The target is the inhibitor of vertebrate lysozyme from Enterobacterales.

Target sequence: MNLCINNLTRRTIFSLLLISGYGYADSNIVTAEQAMNCNTAATPGTGDACPYPLDVEKADESFRKTVSRAMEKAGLGKLWENEGILRGPQTPLEPVAISGVTWLRSSSCEQHNCGEHYIAYLYQPNLKAFVGLYSNGGKKLLIGNPDADQLRFLQSQ

Starting binder sequence: MYLYEDDDNYYVEPDAIGDGDVIVPVPKADVPDPDEEISVEYFLTGNGSRPQQPTFRVSELEFRERR

In silico complex, binder last:
Amino acid sequence: MNLCINNLTRRTIFSLLLISGYGYADSNIVTAEQAMNCNTAATPGTGDACPYPLDVEKADESFRKTVSRAMEKAGLGKLWENEGILRGPQTPLEPVAISGVTWLRSSSCEQHNCGEHYIAYLYQPNLKAFVGLYSNGGKKLLIGNPDADQLRFLQSQ
Amino acid sequence: MYLYEDDDNYYVEPDAIGDGDVIVPVPKADVPDPDEEISVEYFLTGNGSRPQQPTFRVSELEFRERR
């Protein structure tokens, strides 16, 4: 099919002007609250797929405020200022159930240092809560106050 | 493996191989020549804690719209 025109095609009326009806699929999920119901089986970047944290950070002020506060309290304020949640390789924010509560889980790491420098974390948009496990060169630090079930989950990541 | 970008970064998403999805931001400043081979590092869920390190050339990736 011709990629210049789009789509998919016949939705377009063949107008000769700028046709915007084609391209890669758009994601409908960009906030953490929306991500609570994302489809973990969908291809990232399409439809109802789970969003990456880098996109949620841009779109979701409540996420930024909650995470910023938690990172600063953990003594990671400079990391947050400079690199957010290690704006390197990262997984989508995906729902997981922990002790009957659904959390969004993700992890990120420093490019080319992922074995040494990483964060695994849980975020709950309705509770405005962020908990995590930070590692740097064998030094481990808890972010927030994860309970035992949350910590066991974070350590298994 | 495929790519999209913004002003500062390329974003590489490896093809799924059954372990999960990951996106890797690569600063454009680190890739002055898109025809040079570079590598990225990431974890896949369930891969036993070993990072993956594929190599590629940015010029060989298929672009798509930024999300």
């Amino acid at each position: 099919m011709n990629l210049c025109i789009n789509n998919l095609t016949r939705r377009t009326i063949f107008s000769l002007l700028l046709i915007s009806g084609y391209g890669y699929a758009d994601s409908n999920i960009v906030t953490a609250e929306q991500a609570m119901n994302c489809n973990t089986a969908a291809t990232p970047g399409t439809g109802d797929a789970c969003p990456y944290p880098l996109d949620v950070e841009k779109a979701d002020e409540s996420f930024r405020k909650t995470v910023s506060r938690a990172m600063e309290k953990a003594g990671l304020g400079k990391l947050w200022e400079n690199e957010g949640i290690l704006r390197g390789p990262q997984t989508p924010l995906e729902p997981v159930a922990i002790s009957g509560v659904t959390w969004l889980r993700s992890s990120s790491c420093e490019q080319h240092n992922c074995g040494e420098h990483y964060i695994a974390y849980l975020y709950q948009p309705n509770l405005k809560a962020f908990v995590g496990l930070y590692s740097n060169g064998g030094k481990k630090l808890l972010i927030g106050n994860p309970d035992a079930d949350q910590l066991r989950f974070l350590q298994s990541q | 493996m495929y790519l999209y970008e913004d002003d500062d970064n390329y974003y590489v998403e490896p093809d799924a191989i059954g372990d999960g999805d990951v996106i890797v931001p690569v600063p454009k400043a680190d890739v002055p020549d898109p025809d040079e081979e570079i590598s990225v590092e990431y974890f896949l869920t369930g891969n036993g804690s070993r990072p993956q390190q594929p190599t590629f050339r940015v010029s060989e990736l298929e672009f798509r719209e930024r999300r």

All structures and effects on binding described here are computational predictions, not measurements.

The first variant changes binder Phe63 to Tyr and is expected to enhance affinity. Neither side chain at this loop position makes a lasting contact with the target, so local contacts do not explain the gain, although binder Glu13 now rests against target Pro44. This variant becomes the parent sequence, on which further substitutions are made.

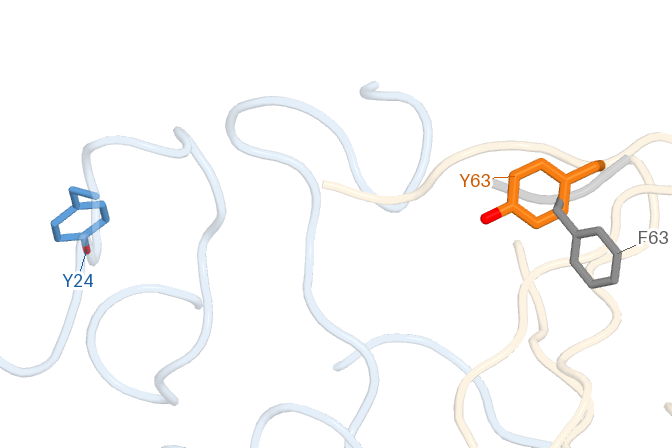
Phe63 to Tyr is shown with target Tyr24, with the old side chain in gray, the new one in orange and the target residue in blue. Only one of the repeated predictions is pictured each time, with dashes for its possible hydrogen bonds; the description keeps to bonds found in a majority of the models.

Combining Asp21 to Tyr, Thr45 to Pro and Gly48 to Thr reduces predicted binding. The binder adopts a different pose, in which its residue 21 leaves target Pro44 and Pro92 and only grazes Lys140. Binder Pro45 has no stable partner, while Thr48 lies against target Leu151, Arg152 and Gln155. The rearrangement cannot be assigned to one substitution, and the parent sequence is retained.

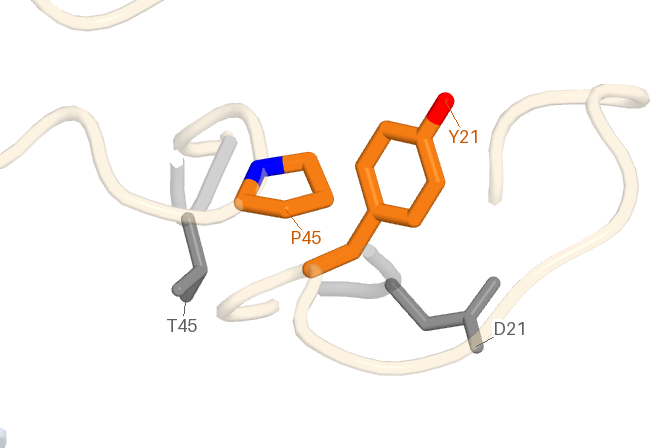
Asp21 to Tyr and Thr45 to Pro are shown with the parent binder superimposed on the new pose.

A variant carrying Val22 to Thr, Ile23 to Thr and Phe43 to Tyr is expected to reduce affinity sharply. In the parent sequence, Val22 contacts target Pro89 and Gln90, Ile23 contacts target Tyr52 and Gln90, and Phe43 contacts target Cys114. The variant cannot be placed reliably, possibly because each substitution brings a hydroxyl into a nonpolar contact.

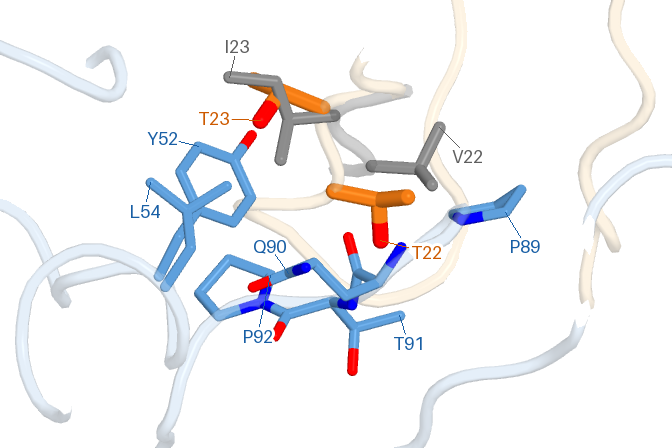
Val22 to Thr and Ile23 to Thr are overlaid on the parent pose, near target Tyr52, Pro89 and Gln90.

With Asp21 to Tyr alone, predicted binding is greatly reduced. Binder Asp21 sits against target Pro44 and Pro92, close to the like charge of Glu94. Tyrosine would remove that repulsion, yet no dependable binding mode emerges, and the contacts do not show why.

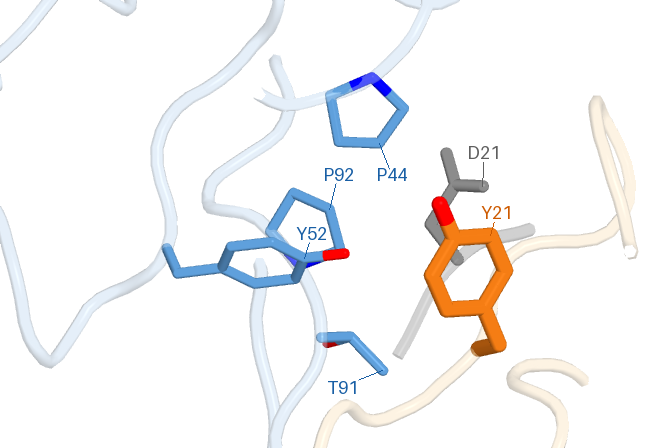
Asp21 to Tyr is overlaid on the parent pose, with target Pro44, Tyr52, Thr91 and Pro92.

Substituting Asp21 to Pro, Pro25 to Arg and Thr45 to Pro strongly reduces predicted binding. Binder Pro21 still meets target Pro44 and Pro92, but the pose shifts. Binder residue 25 trades target Gly88 for a hydrogen bond to the Arg87 backbone, and binder Pro45 reaches target Tyr118. Binder Glu41 no longer packs against target Cys114, and the new contacts apparently fail to compensate for the displacement.

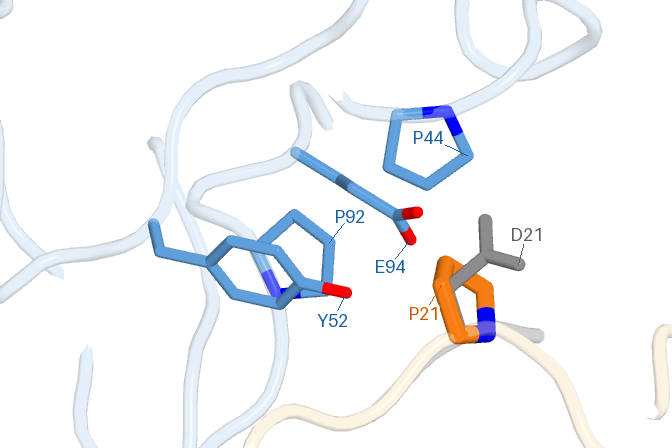
Asp21 to Pro is shown with target Pro44, Tyr52, Pro92 and Glu94.

Together, Tyr4 to Leu, Pro25 to Leu and Arg67 to Gln are expected to reduce affinity greatly. The parent sequence places strand residue Pro25 against target Gly88 and pairs Arg67 with target Asp55, whereas Tyr4 hardly reaches the target. No reliable complex is obtained. Losing the compact proline or the salt bridge could be responsible.

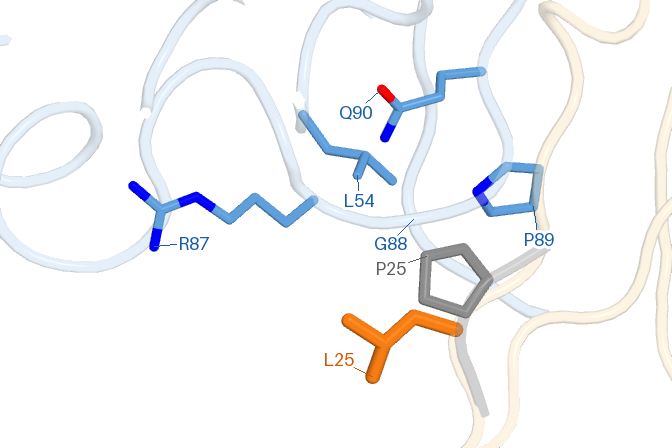
Pro25 to Leu is overlaid on the parent pose, near target Arg87, Gly88 and Pro89.

For Phe43 to His, predicted binding is markedly reduced. The binder's phenyl ring lies against target Cys114, and the variant has no well-defined pose. Histidine is also aromatic but is smaller and more polar, which suggests that this site prefers a hydrophobic ring.

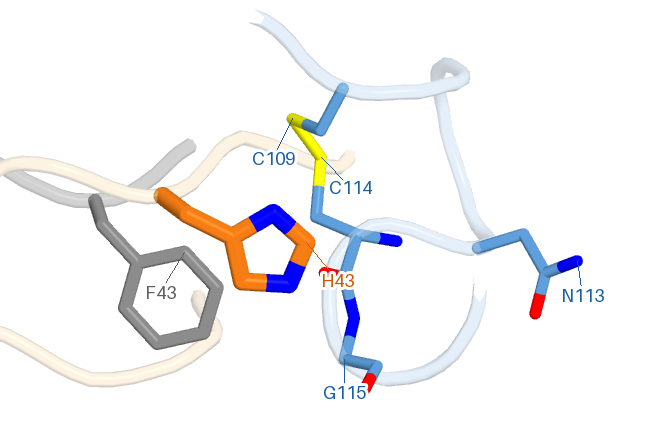
Phe43 to His is overlaid on the parent pose, with target Cys109, Asn113, Cys114 and Gly115.

The combination of Glu41 to Ser, Phe43 to Met and Arg67 to Lys also greatly reduces predicted binding. In the parent sequence, Glu41 hydrogen-bonds to the backbone of target His112, Asn113 and Cys114. Serine is probably too short to do the same, but the variant's placement is uncertain, and the other substitutions may contribute.

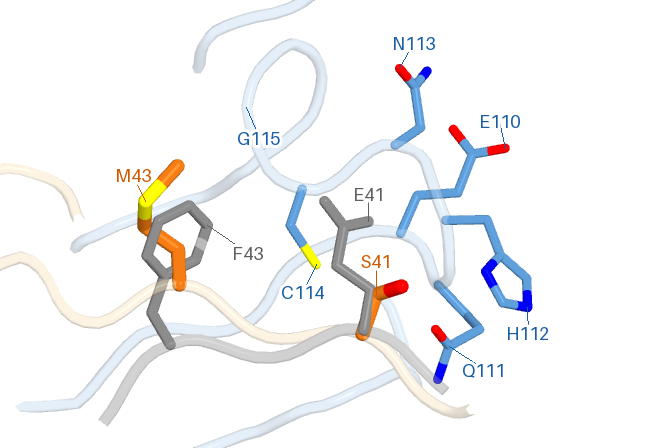
Glu41 to Ser and Phe43 to Met are overlaid on the parent pose, beside target residues Glu110 through Gly115.

Introducing Glu13 to Asp, Ile23 to Trp and Phe43 to Tyr is expected to reduce affinity severely. Binder Glu13 hydrogen-bonds to target Tyr52, which binder Ile23 also touches. Shortening one and enlarging the other may spoil the fit around this ring, although without a credible pose the cause remains open.

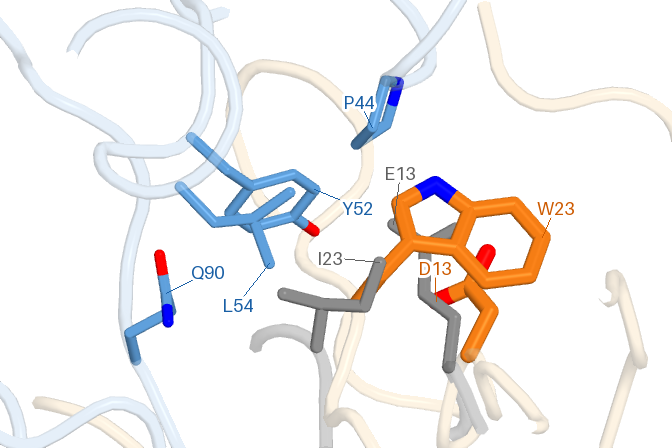
Glu13 to Asp and Ile23 to Trp are overlaid on the parent pose, with target Pro44, Tyr52, Leu54 and Gln90.

With Leu3 to Ala, Asp21 to Tyr and Gly48 to Thr, predicted binding is improved. Binder Tyr21 lies across target Thr43, Pro44 and Pro92, hydrogen-bonds to the backbone of target Ala41, and removes the like charge near target Glu94. Binder Thr48 contacts target Tyr118 and hydrogen-bonds to the Gln157 backbone, where glycine had no lasting contact. Binder Phe43 also gains target Tyr118, while Ala3 stays off the interface. Since Tyr21 alone was unfavorable, its value appears to depend on the accompanying substitutions. All three enter the parent sequence.

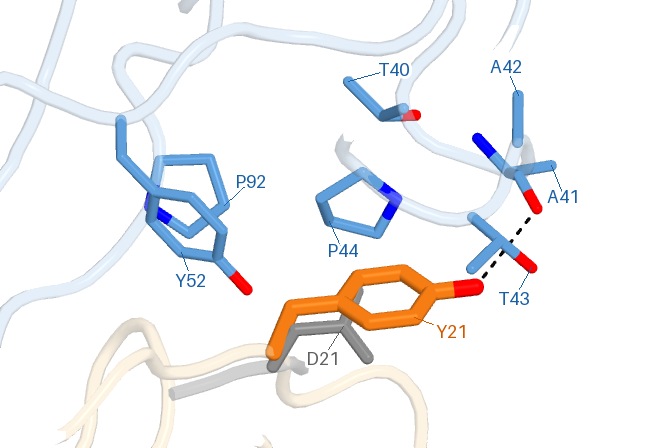
Asp21 to Tyr is shown with target Ala41, Thr43, Pro44 and Pro92.

Changing Tyr21 to Ser, Arg66 to Ser and Arg67 to Met is expected to reduce affinity greatly. Binder Ser21 only skims the surface that tyrosine covered and lacks the hydrogen bond to target Ala41. The salt bridges from binder Arg66 and Arg67 to target Asp55 and Asp26 also disappear, so lost packing and lost charge pairing cannot be separated.

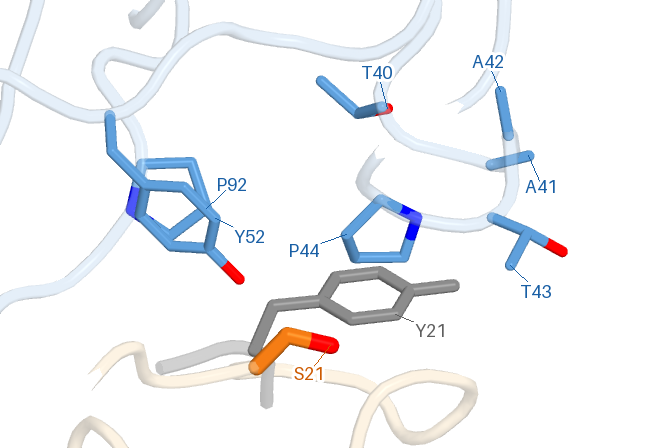
Tyr21 to Ser is shown with target Ala41, Thr43, Pro44 and Pro92.

On its own, Thr45 to Pro is expected to enhance affinity. Proline keeps the contact with target Thr91 but gives up Arg105, so the gain may reflect a stiffer binder loop. This variant becomes the parent sequence. It differs from the earlier variant that moved Thr48 onto target Leu151 only by Leu3 to Ala, implying that Ala3 matters in a way its contacts do not reveal.

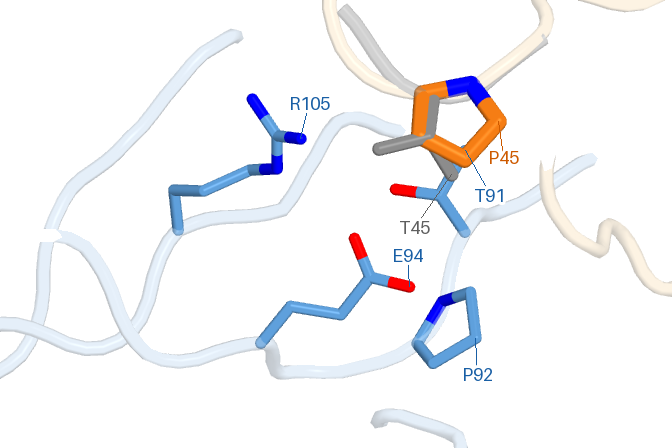
Thr45 to Pro is shown with target Thr91, Pro92, Glu94 and Arg105.

When Phe43 to Tyr is the only substitution, predicted binding is strongly reduced. Phenylalanine contacts target Cys109, Cys114 and Tyr118, whereas tyrosine contacts Cys114 and Gly115. Binder Thr48 also loses its contact with target Tyr118 and its hydrogen bond to Gln157. The added hydroxyl seems to displace the ring from a largely nonpolar site.

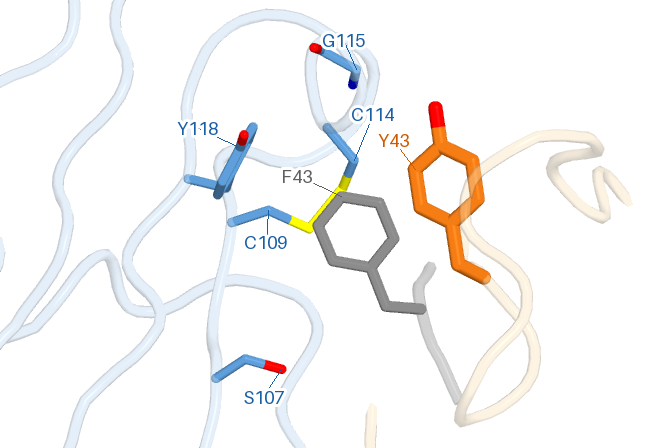
Phe43 to Tyr is shown with target Cys109, Cys114, Gly115 and Tyr118.

A variant with Tyr4 to Arg, Arg66 to Asp and Arg67 to Gln shows reduced predicted binding. Binder Arg4 forms a salt bridge with target Asp55, but the one from binder Arg66 is lost, and Asp66 and Gln67 only brush the target. The relocated bridge may be an incomplete replacement, though no substitution is isolated.

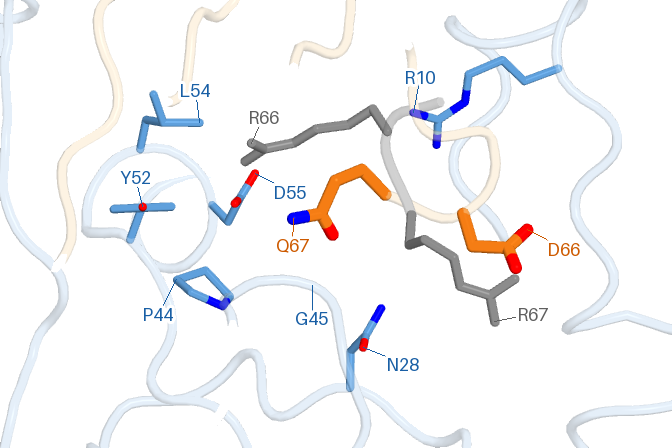
Arg66 to Asp and Arg67 to Gln are shown with target Asn28, Pro44, Gly45 and Asp55.

The substitution Tyr21 to Leu is expected to reduce affinity sharply. Leucine retains target Pro44 and Pro92 but loses Ala42, Thr43 and the hydrogen bond to Ala41. Hydrophobicity alone therefore seems insufficient in this parent sequence, where tyrosine offers both a longer reach and a hydroxyl.

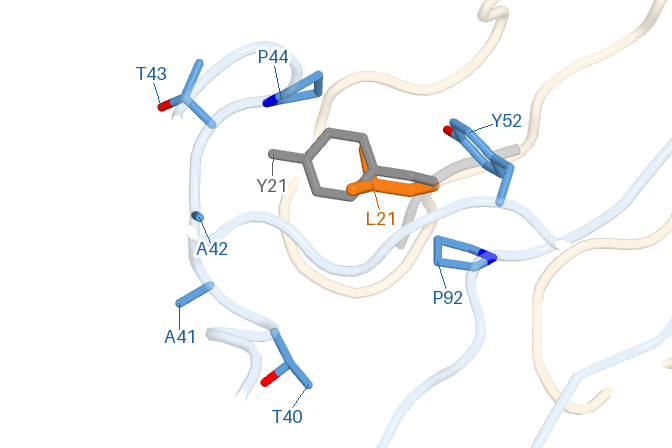
Tyr21 to Leu is shown with target Ala41, Ala42, Thr43, Pro44 and Pro92.

For Ile23 to Trp, predicted binding is greatly reduced. The backbone hydrogen bond with target Gln90 survives, as does contact with Tyr52, but the side chain leaves target Leu54 and Gln90 for Asp55. Nearby, binder Tyr21 and Val22 lose their hydrogen bonds to target Ala41 and Tyr52, suggesting that the bulky indole disturbs the surrounding loop.

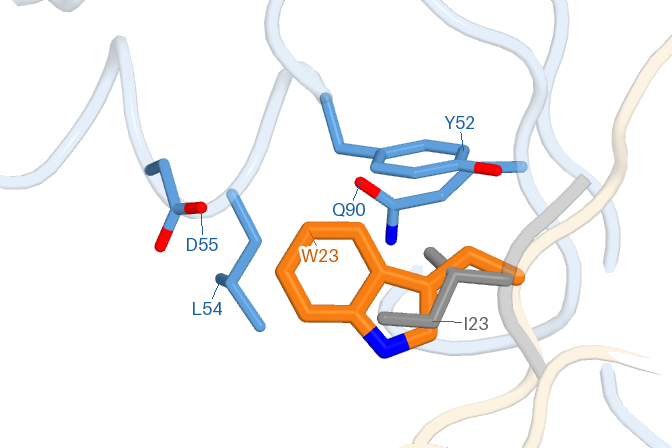
Ile23 to Trp is shown with target Tyr52, Leu54, Asp55 and Gln90.

Changing Phe43 to Val reduces predicted binding. Valine scarcely reaches target Cys109 and Cys114, and neither it nor binder Thr48 contacts target Tyr118. The penalty is smaller than for tyrosine, so the site may tolerate underfilling better than an added polar group.

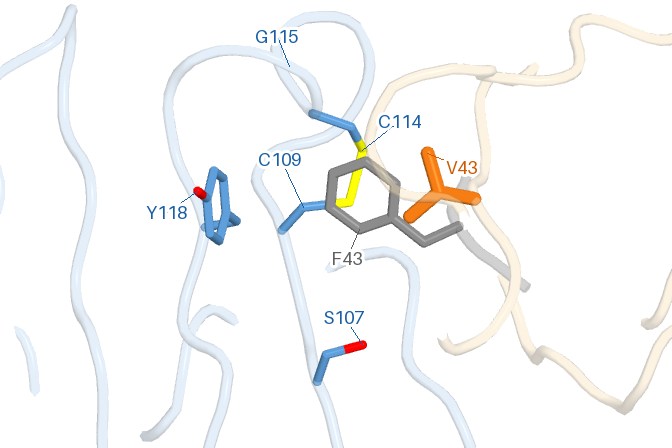
Phe43 to Val is shown with target Cys109, Cys114 and Tyr118.

Glu41 to Val is expected to reduce affinity severely. The binder's main chain still hydrogen-bonds to target Gln111, but the side-chain hydrogen bonds to the backbone of target Asn113 and Cys114 are gone, along with the His112 contact. A carboxylate can accept hydrogen bonds from successive backbone amides, which probably explains why valine is a poor replacement.

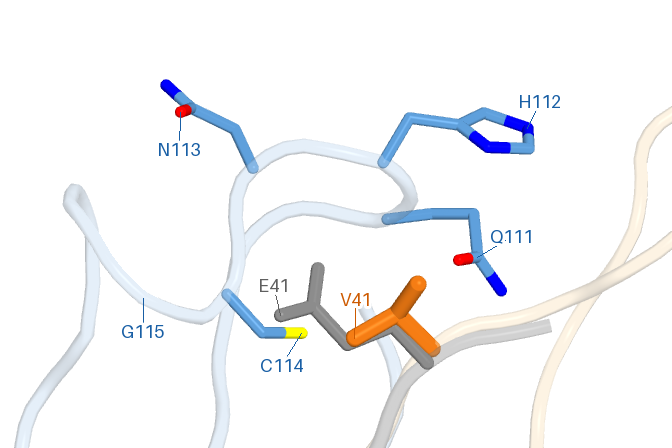
Glu41 to Val is shown with target Gln111, His112, Asn113 and Cys114.

With Ile23 to Thr, Pro25 to Arg and Phe43 to Tyr, predicted binding is greatly reduced. No trustworthy pose results. The substitutions add polarity where the parent sequence has nonpolar side chains against target Leu54, Gly88 and Cys109, respectively. Tyr43 is strongly unfavorable alone, so the share of the other two is unknown.

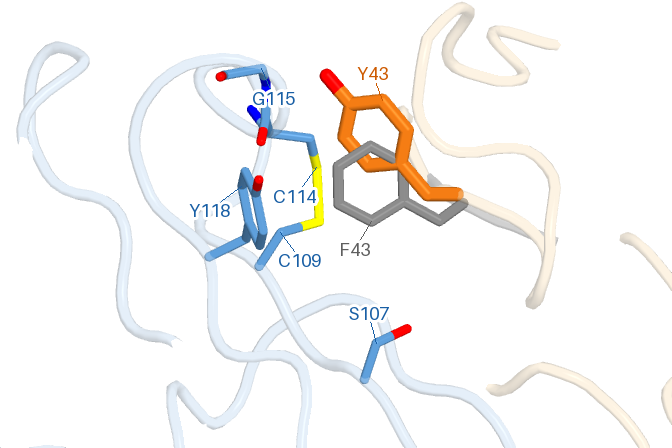
Phe43 to Tyr is overlaid on the parent pose, with target Cys109, Cys114 and Tyr118.

The best design overall carries Leu3 to Ala, Asp21 to Tyr, Thr45 to Pro, Gly48 to Thr and Phe63 to Tyr. Its predicted binding is greatly improved over that of the starting binder, and its interface is modelled with confidence.

Final binder sequence: MYAYEDDDNYYVEPDAIGDGYVIVPVPKADVPDPDEEISVEYFLPGNTSRPQQPTFRVSELEYRERR

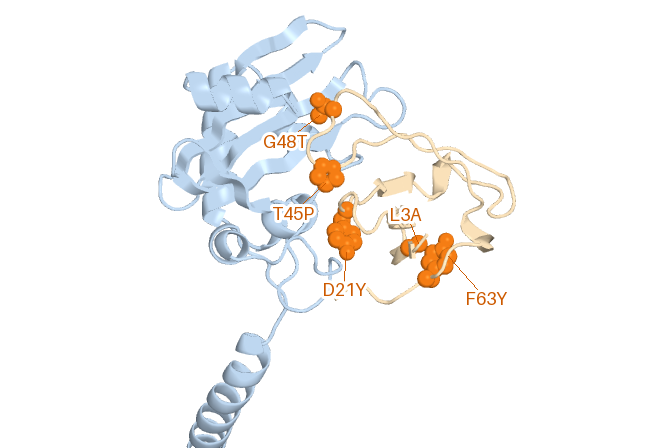
The final complex is shown with the target in pale blue, the binder in pale orange and the substituted side chains as orange spheres.

The predictions favor a binder that engages this target through two main segments. In the first, binder Tyr21 covers target Ala42 through Pro44 and Pro92 while hydrogen-bonding to Ala41, a benefit seen only alongside binder Ala3 and Thr48. Binder position 23 suits a medium-sized aliphatic side chain against target Tyr52 and Leu54, with its backbone paired to Gln90. Binder Val24 and Pro25 continue along target Pro89 and Gly88, although their individual contributions are untested.

In the second segment, the predictions favor glutamate at binder position 41 to engage the backbone of target Asn113 and Cys114, and phenylalanine at position 43 against target Cys109, Cys114 and Tyr118. Proline is preferred to threonine at position 45, and binder Thr48 extends the interface to target Gln157. Outside these segments, binder Glu13 hydrogen-bonds to target Tyr52 and binder Arg66 pairs with target Asp55, while Ala3 and Tyr63 are favored without direct contact.

The predictions disfavor polar rings or a small side chain at binder position 43, tryptophan at 23, leucine in place of Tyr21, and loss of the carboxylate at 41. Replacing Pro25 or Arg66 also appears risky, though that evidence comes only from combined substitutions.